The target is a pentapeptide repeat-containing protein from the cyanobacterial order Nostocales, or possibly one domain of it. The binder is a nanobody of 126 residues, numbered sequentially rather than by an antibody scheme. Every structure and binding outcome here is a prediction, with no measurement behind it.

Target: MQAAEFSNANMELTNFTGADLRGAILSASVMTKSNLHKADLTNAMVDQVNLTGADLSDAVLKEALLFRATFNNVNITGADFTDAILDKAQIKELCQKASGVNSKTNVETRNSLGCR

Starting nanobody: QVQLQESGGGLVQAGGSLTLSCAVSGLNSDYWIMGWFRQAPGKEREFVAAILAAYGLTYYTDSVKGRFTISRDNAKNTVFLQMNSLKPEDTAVYYCAARGFRFGFRSFVRGSPAYWGQGTQVTVSS

The site lies in the target's loops. Hydrophobic Ile25, Met45, Leu65, Phe67 and Ile85 are mixed with polar Asn43 and Gln48 and acidic Asp47, Glu63 and Asp83.

The starting nanobody, our initial lead, uses all three binding loops. Tyr31 in CDR1 lies against target Met45, Asp47 and Leu65, while Tyr55 and Leu57 in CDR2 cover target Phe67. From CDR3, Phe101 rests on target Asn43, Met45, Leu65 and Ile85, and Arg106 forms a salt bridge with target Asp83. Each candidate mutates the current lead and is compared with it.

The thing to know about Tyr59→Met/Gly104→Asp is that it greatly weakens the predicted interaction. Tyr59 in CDR2 only grazes target Ile85, and Gly104 in CDR3 grazes target Asn43 and Glu63. The candidate has no reliable pose. An aspartate beside Glu63 could be repelled, though the methionine may also contribute. The lead stays.

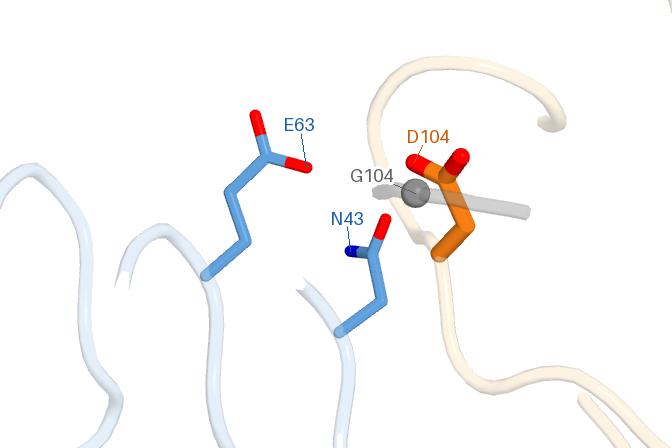
Gly104→Asp near target Asn43 and Glu63, with the old side chain gray, the new one orange and target residues blue. Each close-up shows one of several predicted models, with close polar atoms joined by dashes; the text counts only contacts that most of the models share.

Here's the deal with Phe101→Leu/Phe105→Lys: it is predicted to bind far worse, and is dropped. In the lead, Phe101 spreads its ring over the hydrophobic patch, and the Phe105 backbone hydrogen-bonds to target Glu63. Now no dependable pose emerges. Leucine may be too small to replace the ring.

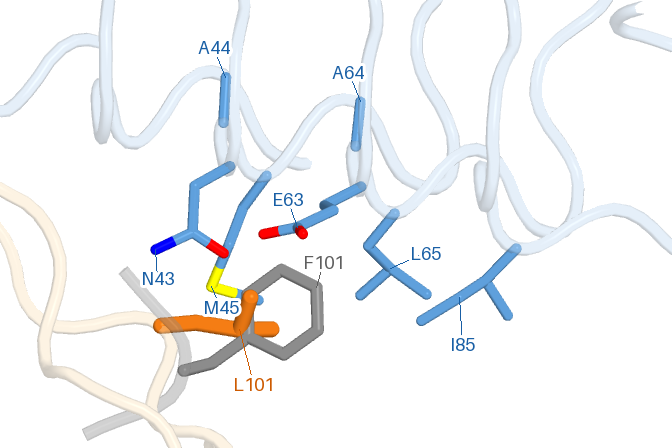
Phe101→Leu among target Asn43, Met45, Leu65, Ile85 and their neighbors.

The takeaway for Tyr55→Glu/Phe105→Lys is that predicted binding deteriorates sharply. Tyr55 hydrogen-bonds to target Asp47 and Gln48 while lying against Leu65 and Phe67. Glutamate would remove the ring and bring negative charge toward Asp47, plausibly explaining the uncertain pose, though Lys105 is again present. Neither mutation is kept.

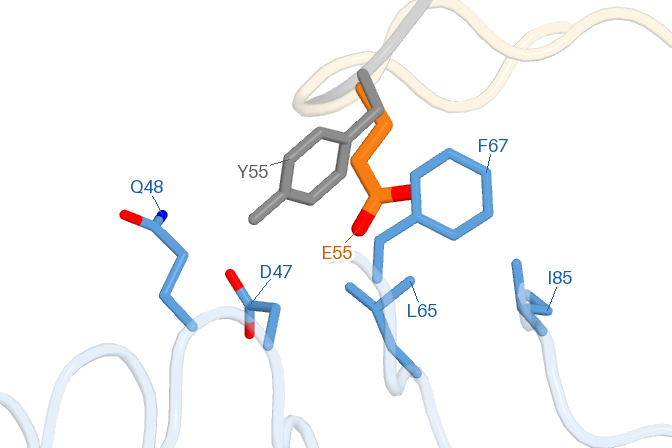
Tyr55→Glu, laid onto the earlier design's pose, near target Asp47, Gln48, Leu65 and Phe67.

Flagging Trp32→Tyr/Phe105→Leu: predicted to be tighter, it becomes the current lead. Position 32 in CDR1 has no stable target contact before or after. Leu105 keeps the bond to target Glu63, which runs through the backbone and needs no ring. Binder Tyr31 gains contact with target Ile25 but loses hydrogen bonds to Ser27 and Asp47. These contacts do not readily explain the gain.

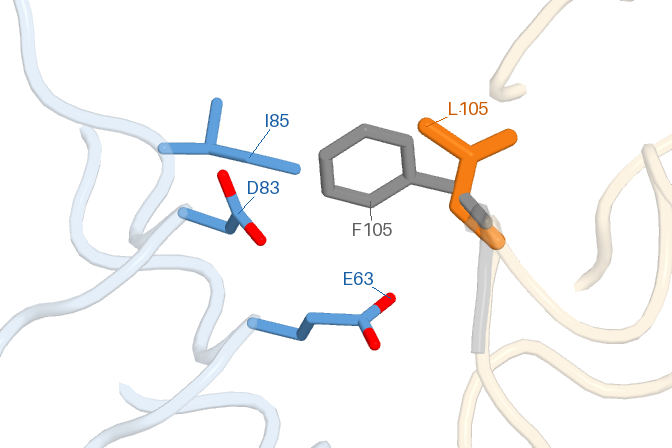
Phe105→Leu near target Glu63, Asp83 and Ile85.

What to know about Phe103→Pro/Gly104→Asn is that it weakens the modelled interaction. Both CDR3 residues previously just brushed the target. Now Pro103 meets target Met45, and Asn104 hydrogen-bonds to target Asn43 and Glu63. But the pose shifts: binder Tyr31 trades target Ile25 for Asp47 and Leu65, Leu52 leaves target Leu65, and Phe101 leaves target Asn43. New hydrogen bonds apparently need not pay for a disturbed fit. The lead stands.

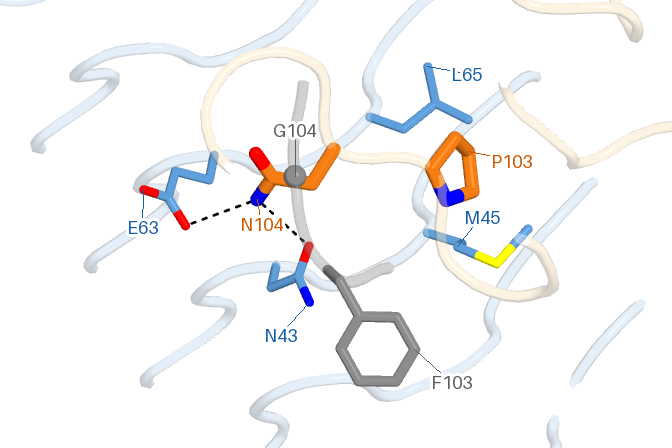
Phe103→Pro/Gly104→Asn near target Asn43, Met45, Glu63 and Leu65, with the old binder laid onto the new pose.

So here's the deal with Phe101→Leu/Arg102→Tyr: it is expected to bind much worse. Arg102 lies against target Ala3 and Gly23, and its backbone bonds to target Asn43. Replacing it along with Phe101 alters adjacent CDR3 contacts and leaves no credible pose. Either mutation could be responsible, and both are discarded.

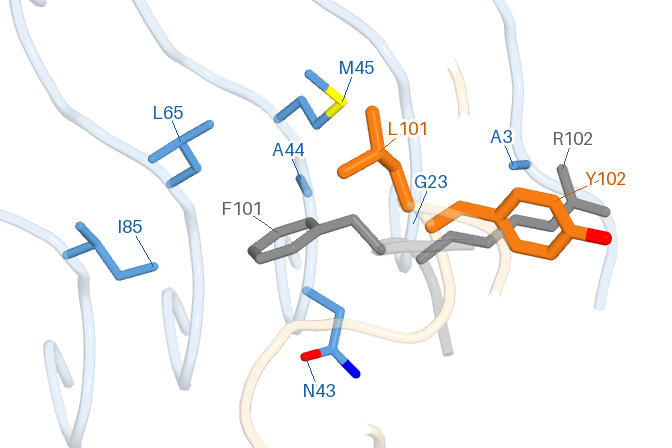
Phe101→Leu/Arg102→Tyr near target Ala3, Gly23, Asn43, Met45, Leu65 and Ile85.

Here's the takeaway for Tyr31→Thr/Phe101→His: computed binding falls steeply, so the lead is unchanged. Tyr31 covers target Ile25 and Met45, and Phe101 also rests on Met45. Threonine is short and histidine polar, so both probably cover this greasy surface poorly. The pose becomes unreliable.

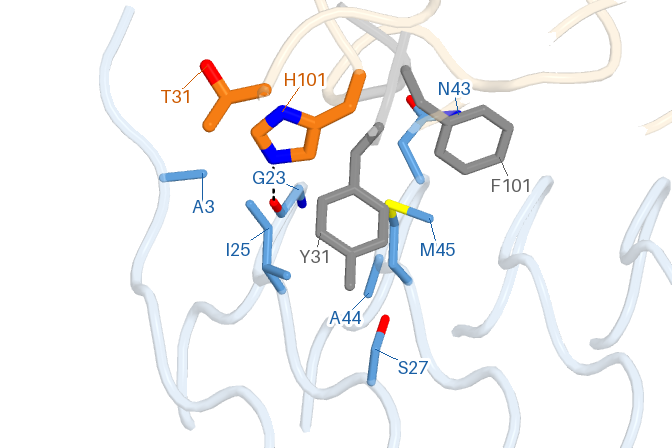
Tyr31→Thr/Phe101→His near target Ile25, Ser27, Asn43 and Met45.

Flagging Leu52→Phe/Phe103→Ser: predicted to be far looser, it is set aside. Leu52 in CDR2 sits against target Leu65, while Phe103 skims target Asn43. The candidate cannot be placed with confidence. A bulkier residue at 52 may fit awkwardly, or Phe103 may help support its own loop.

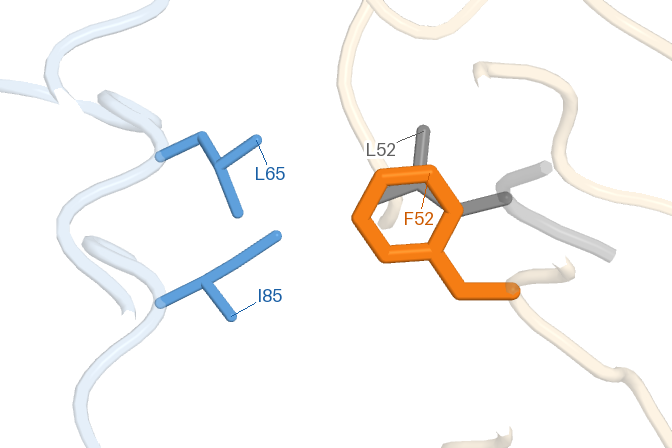
Leu52→Phe near target Leu65 and Ile85.

The thing to know about Tyr31→Asp/Tyr55→Phe/Phe101→Arg is that it severely weakens the predicted interaction. Charges replace two rings that cover hydrophobic target residues. Position 55 keeps its ring, which in the lead also reaches target Arg68, but loses the hydroxyl suited to target Asp47 and Gln48. No trustworthy pose remains, and the hydroxyl's own worth cannot be separated out. The lead stays.

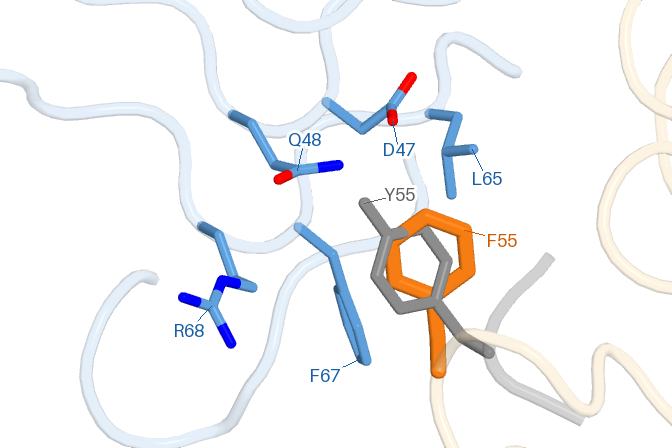
Tyr55→Phe near target Asp47, Gln48, Leu65, Phe67 and Arg68.

The deal with Leu57→Ile/Val109→Leu is that it is predicted to bind better, and both mutations carry forward. Ile57 lies against target Phe67 just as leucine did, while position 109 in CDR3 has no lasting target contact in either form. Subtle changes in packing or loop support are possible, but the contacts show no cause.

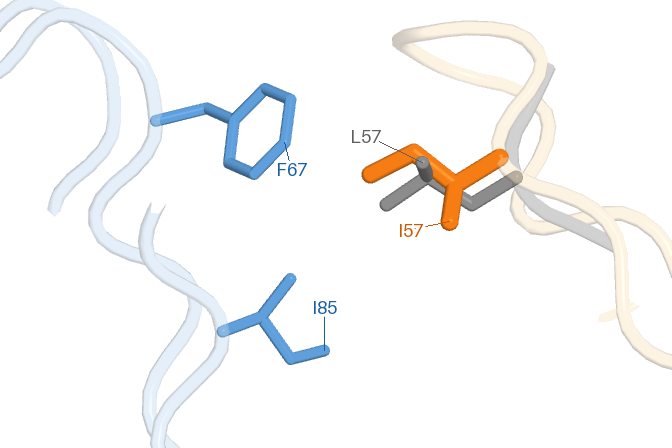
Leu57→Ile beside target Phe67 and Ile85.

For Arg99→Ser/Pro113→Ala, the takeaway is that modelled binding improves, giving a new lead. Neither CDR3 position contacts the target consistently, before or after. The effect is presumably indirect, perhaps letting the loop settle more comfortably.

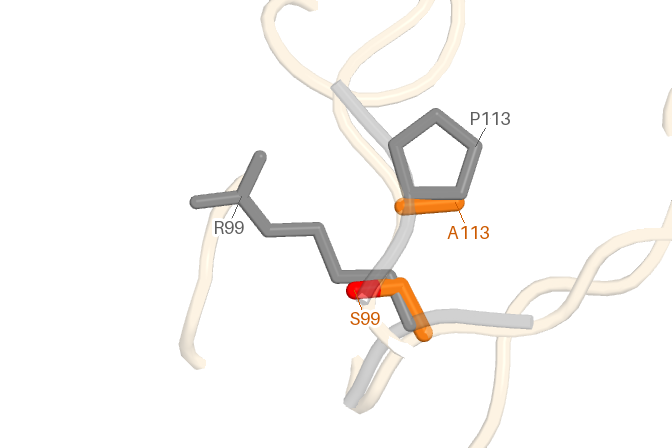
Arg99→Ser/Pro113→Ala, with no target residue close enough to draw.

Flagging Tyr55→Asn/Ile57→Leu/Phe101→Glu: much looser by prediction, it is not kept. Leucine at 57 has already served against target Phe67, so suspicion falls on the other two. Asparagine lacks tyrosine's reach, and glutamate brings charge to the patch Phe101 covers, which now includes target Ala64. No convincing pose results.

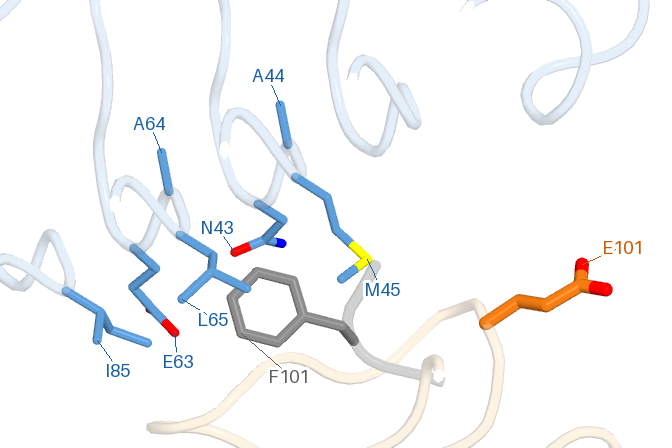
Phe101→Glu, laid onto the earlier design's pose, near target Met45, Ala64, Leu65 and Ile85.

The point to know about Ser29→Phe/Asp30→Asn/Gly100→Pro is that it strengthens the predicted interaction, and it becomes the current lead. Position 29 in CDR1 and position 100 in CDR3 still make no regular target contact, and Asn30 grazes target Met45 as aspartate did. Proline might stiffen the loop just before Phe101, and losing a negative charge might suit this acidic site, but neither idea is tested alone.

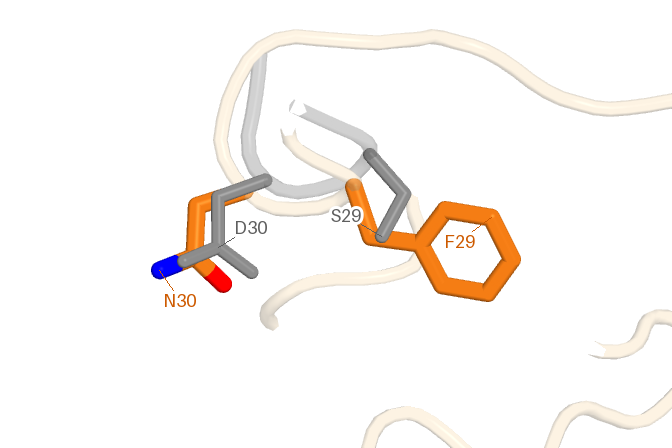
Ser29→Phe/Asp30→Asn, with no target residue close enough to draw.

Here's the deal with Tyr55→Pro/Gly104→Leu: it is computed to bind far worse, with no reliable pose. Proline cannot reproduce Tyr55's hydrogen bonds or broad packing, and leucine adds bulk where glycine skirts target Asn43 and Glu63. The lead is retained.

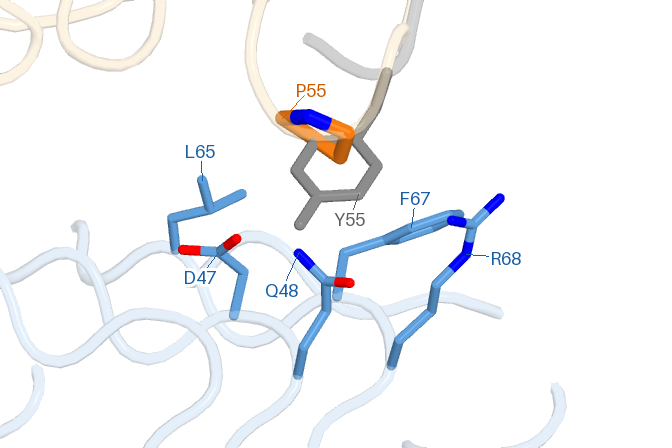
Tyr55→Pro near target Asp47, Gln48, Leu65, Phe67 and Arg68.

The takeaway for Leu52→Phe/Arg102→Tyr is that predicted binding deteriorates greatly, and the pair is dropped. Phe52 rests on target Leu65, which Leu52 by now only brushes. Tyr102 keeps contact with target Gly23 and adds Ala3, but lacks the backbone bond to target Asn43. Losing that bond or arginine's charge may outweigh the extra packing, or Phe52 may be at fault.

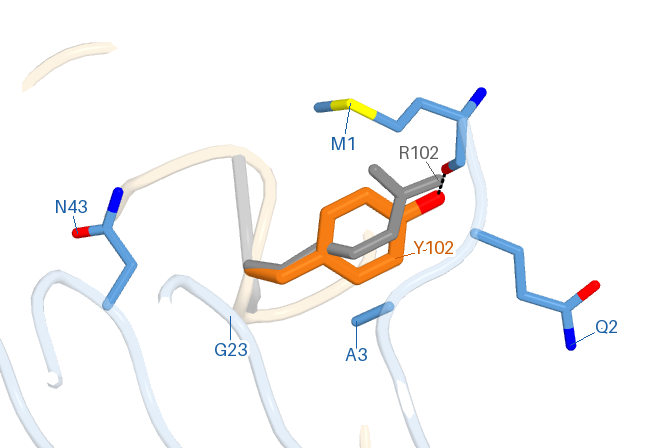
Arg102→Tyr near target Met1, Gln2, Ala3, Gly23 and Asn43.

Flagging Tyr55→Ser/Phe101→His: predicted to be far looser, it leaves the lead in place. Ser55 holds none of tyrosine's contacts, and His101 keeps only target Met45. Binder Tyr31 trades target Met45 for Glu5, Arg102 leaves target Gly23, and Leu52 settles against target Leu65. The two original rings seem to hold the surrounding contacts in position too.

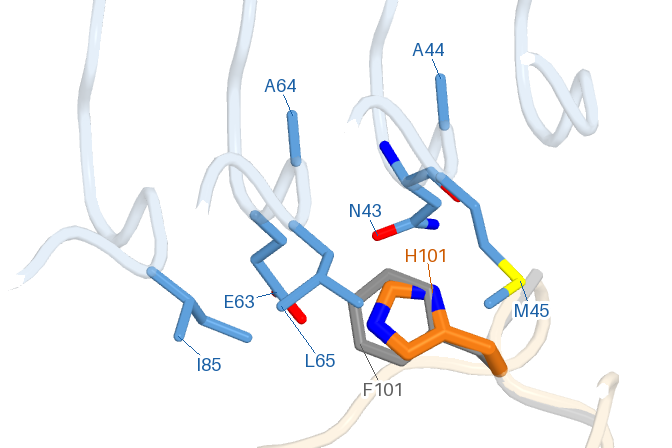
Phe101→His among target Asn43, Met45, Ala64, Leu65, Ile85 and their neighbors.

The best design overall is the lead carrying Ser29→Phe/Asp30→Asn/Trp32→Tyr/Leu57→Ile/Arg99→Ser/Gly100→Pro/Phe105→Leu/Val109→Leu/Pro113→Ala. It is predicted to bind far better than the start, with a confidently modelled interface.

Final nanobody: QVQLQESGGGLVQAGGSLTLSCAVSGLNFNYYIMGWFRQAPGKEREFVAAILAAYGITYYTDSVKGRFTISRDNAKNTVFLQMNSLKPEDTAVYYCAASPFRFGLRSFLRGSAAYWGQGTQVTVSS

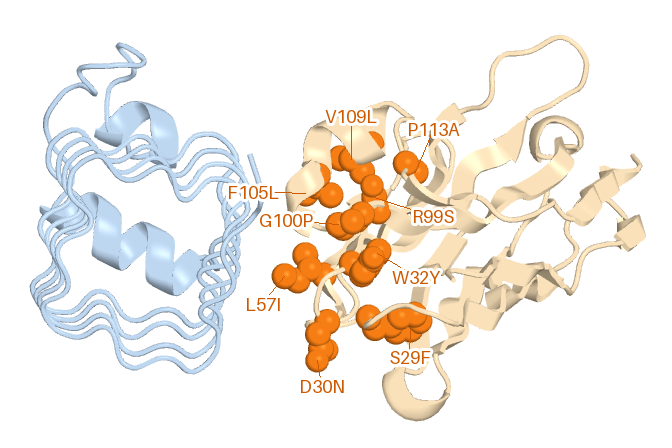
The whole final complex, with the target pale blue, the binder pale orange and side chains that differ from the start as orange spheres.

For this target, the predictions favor three aromatic binder residues: Phe101 on the target's Met45, Ala64, Leu65 and Ile85; Tyr55 over its Leu65 and Phe67, hydrogen-bonding to Asp47 and Gln48; and Tyr31 on its Ile25 and Met45. They favor aliphatic residues at binder position 57, against target Phe67, and at 105, whose backbone bonds to target Glu63. They also favor keeping Arg102, with its backbone bond to target Asn43, and Arg106, which engages target Glu63 and Asp83 but is never varied.

The predictions argue against small, polar or charged replacements for those three rings, a side chain at 104, lysine at 105, phenylalanine at 52 and tyrosine at 102. Because mutations always come in groups, these are patterns rather than isolated effects. The predicted gains come from preserving the main contacts while making conservative swaps beside them and changing loop residues that scarcely meet the target.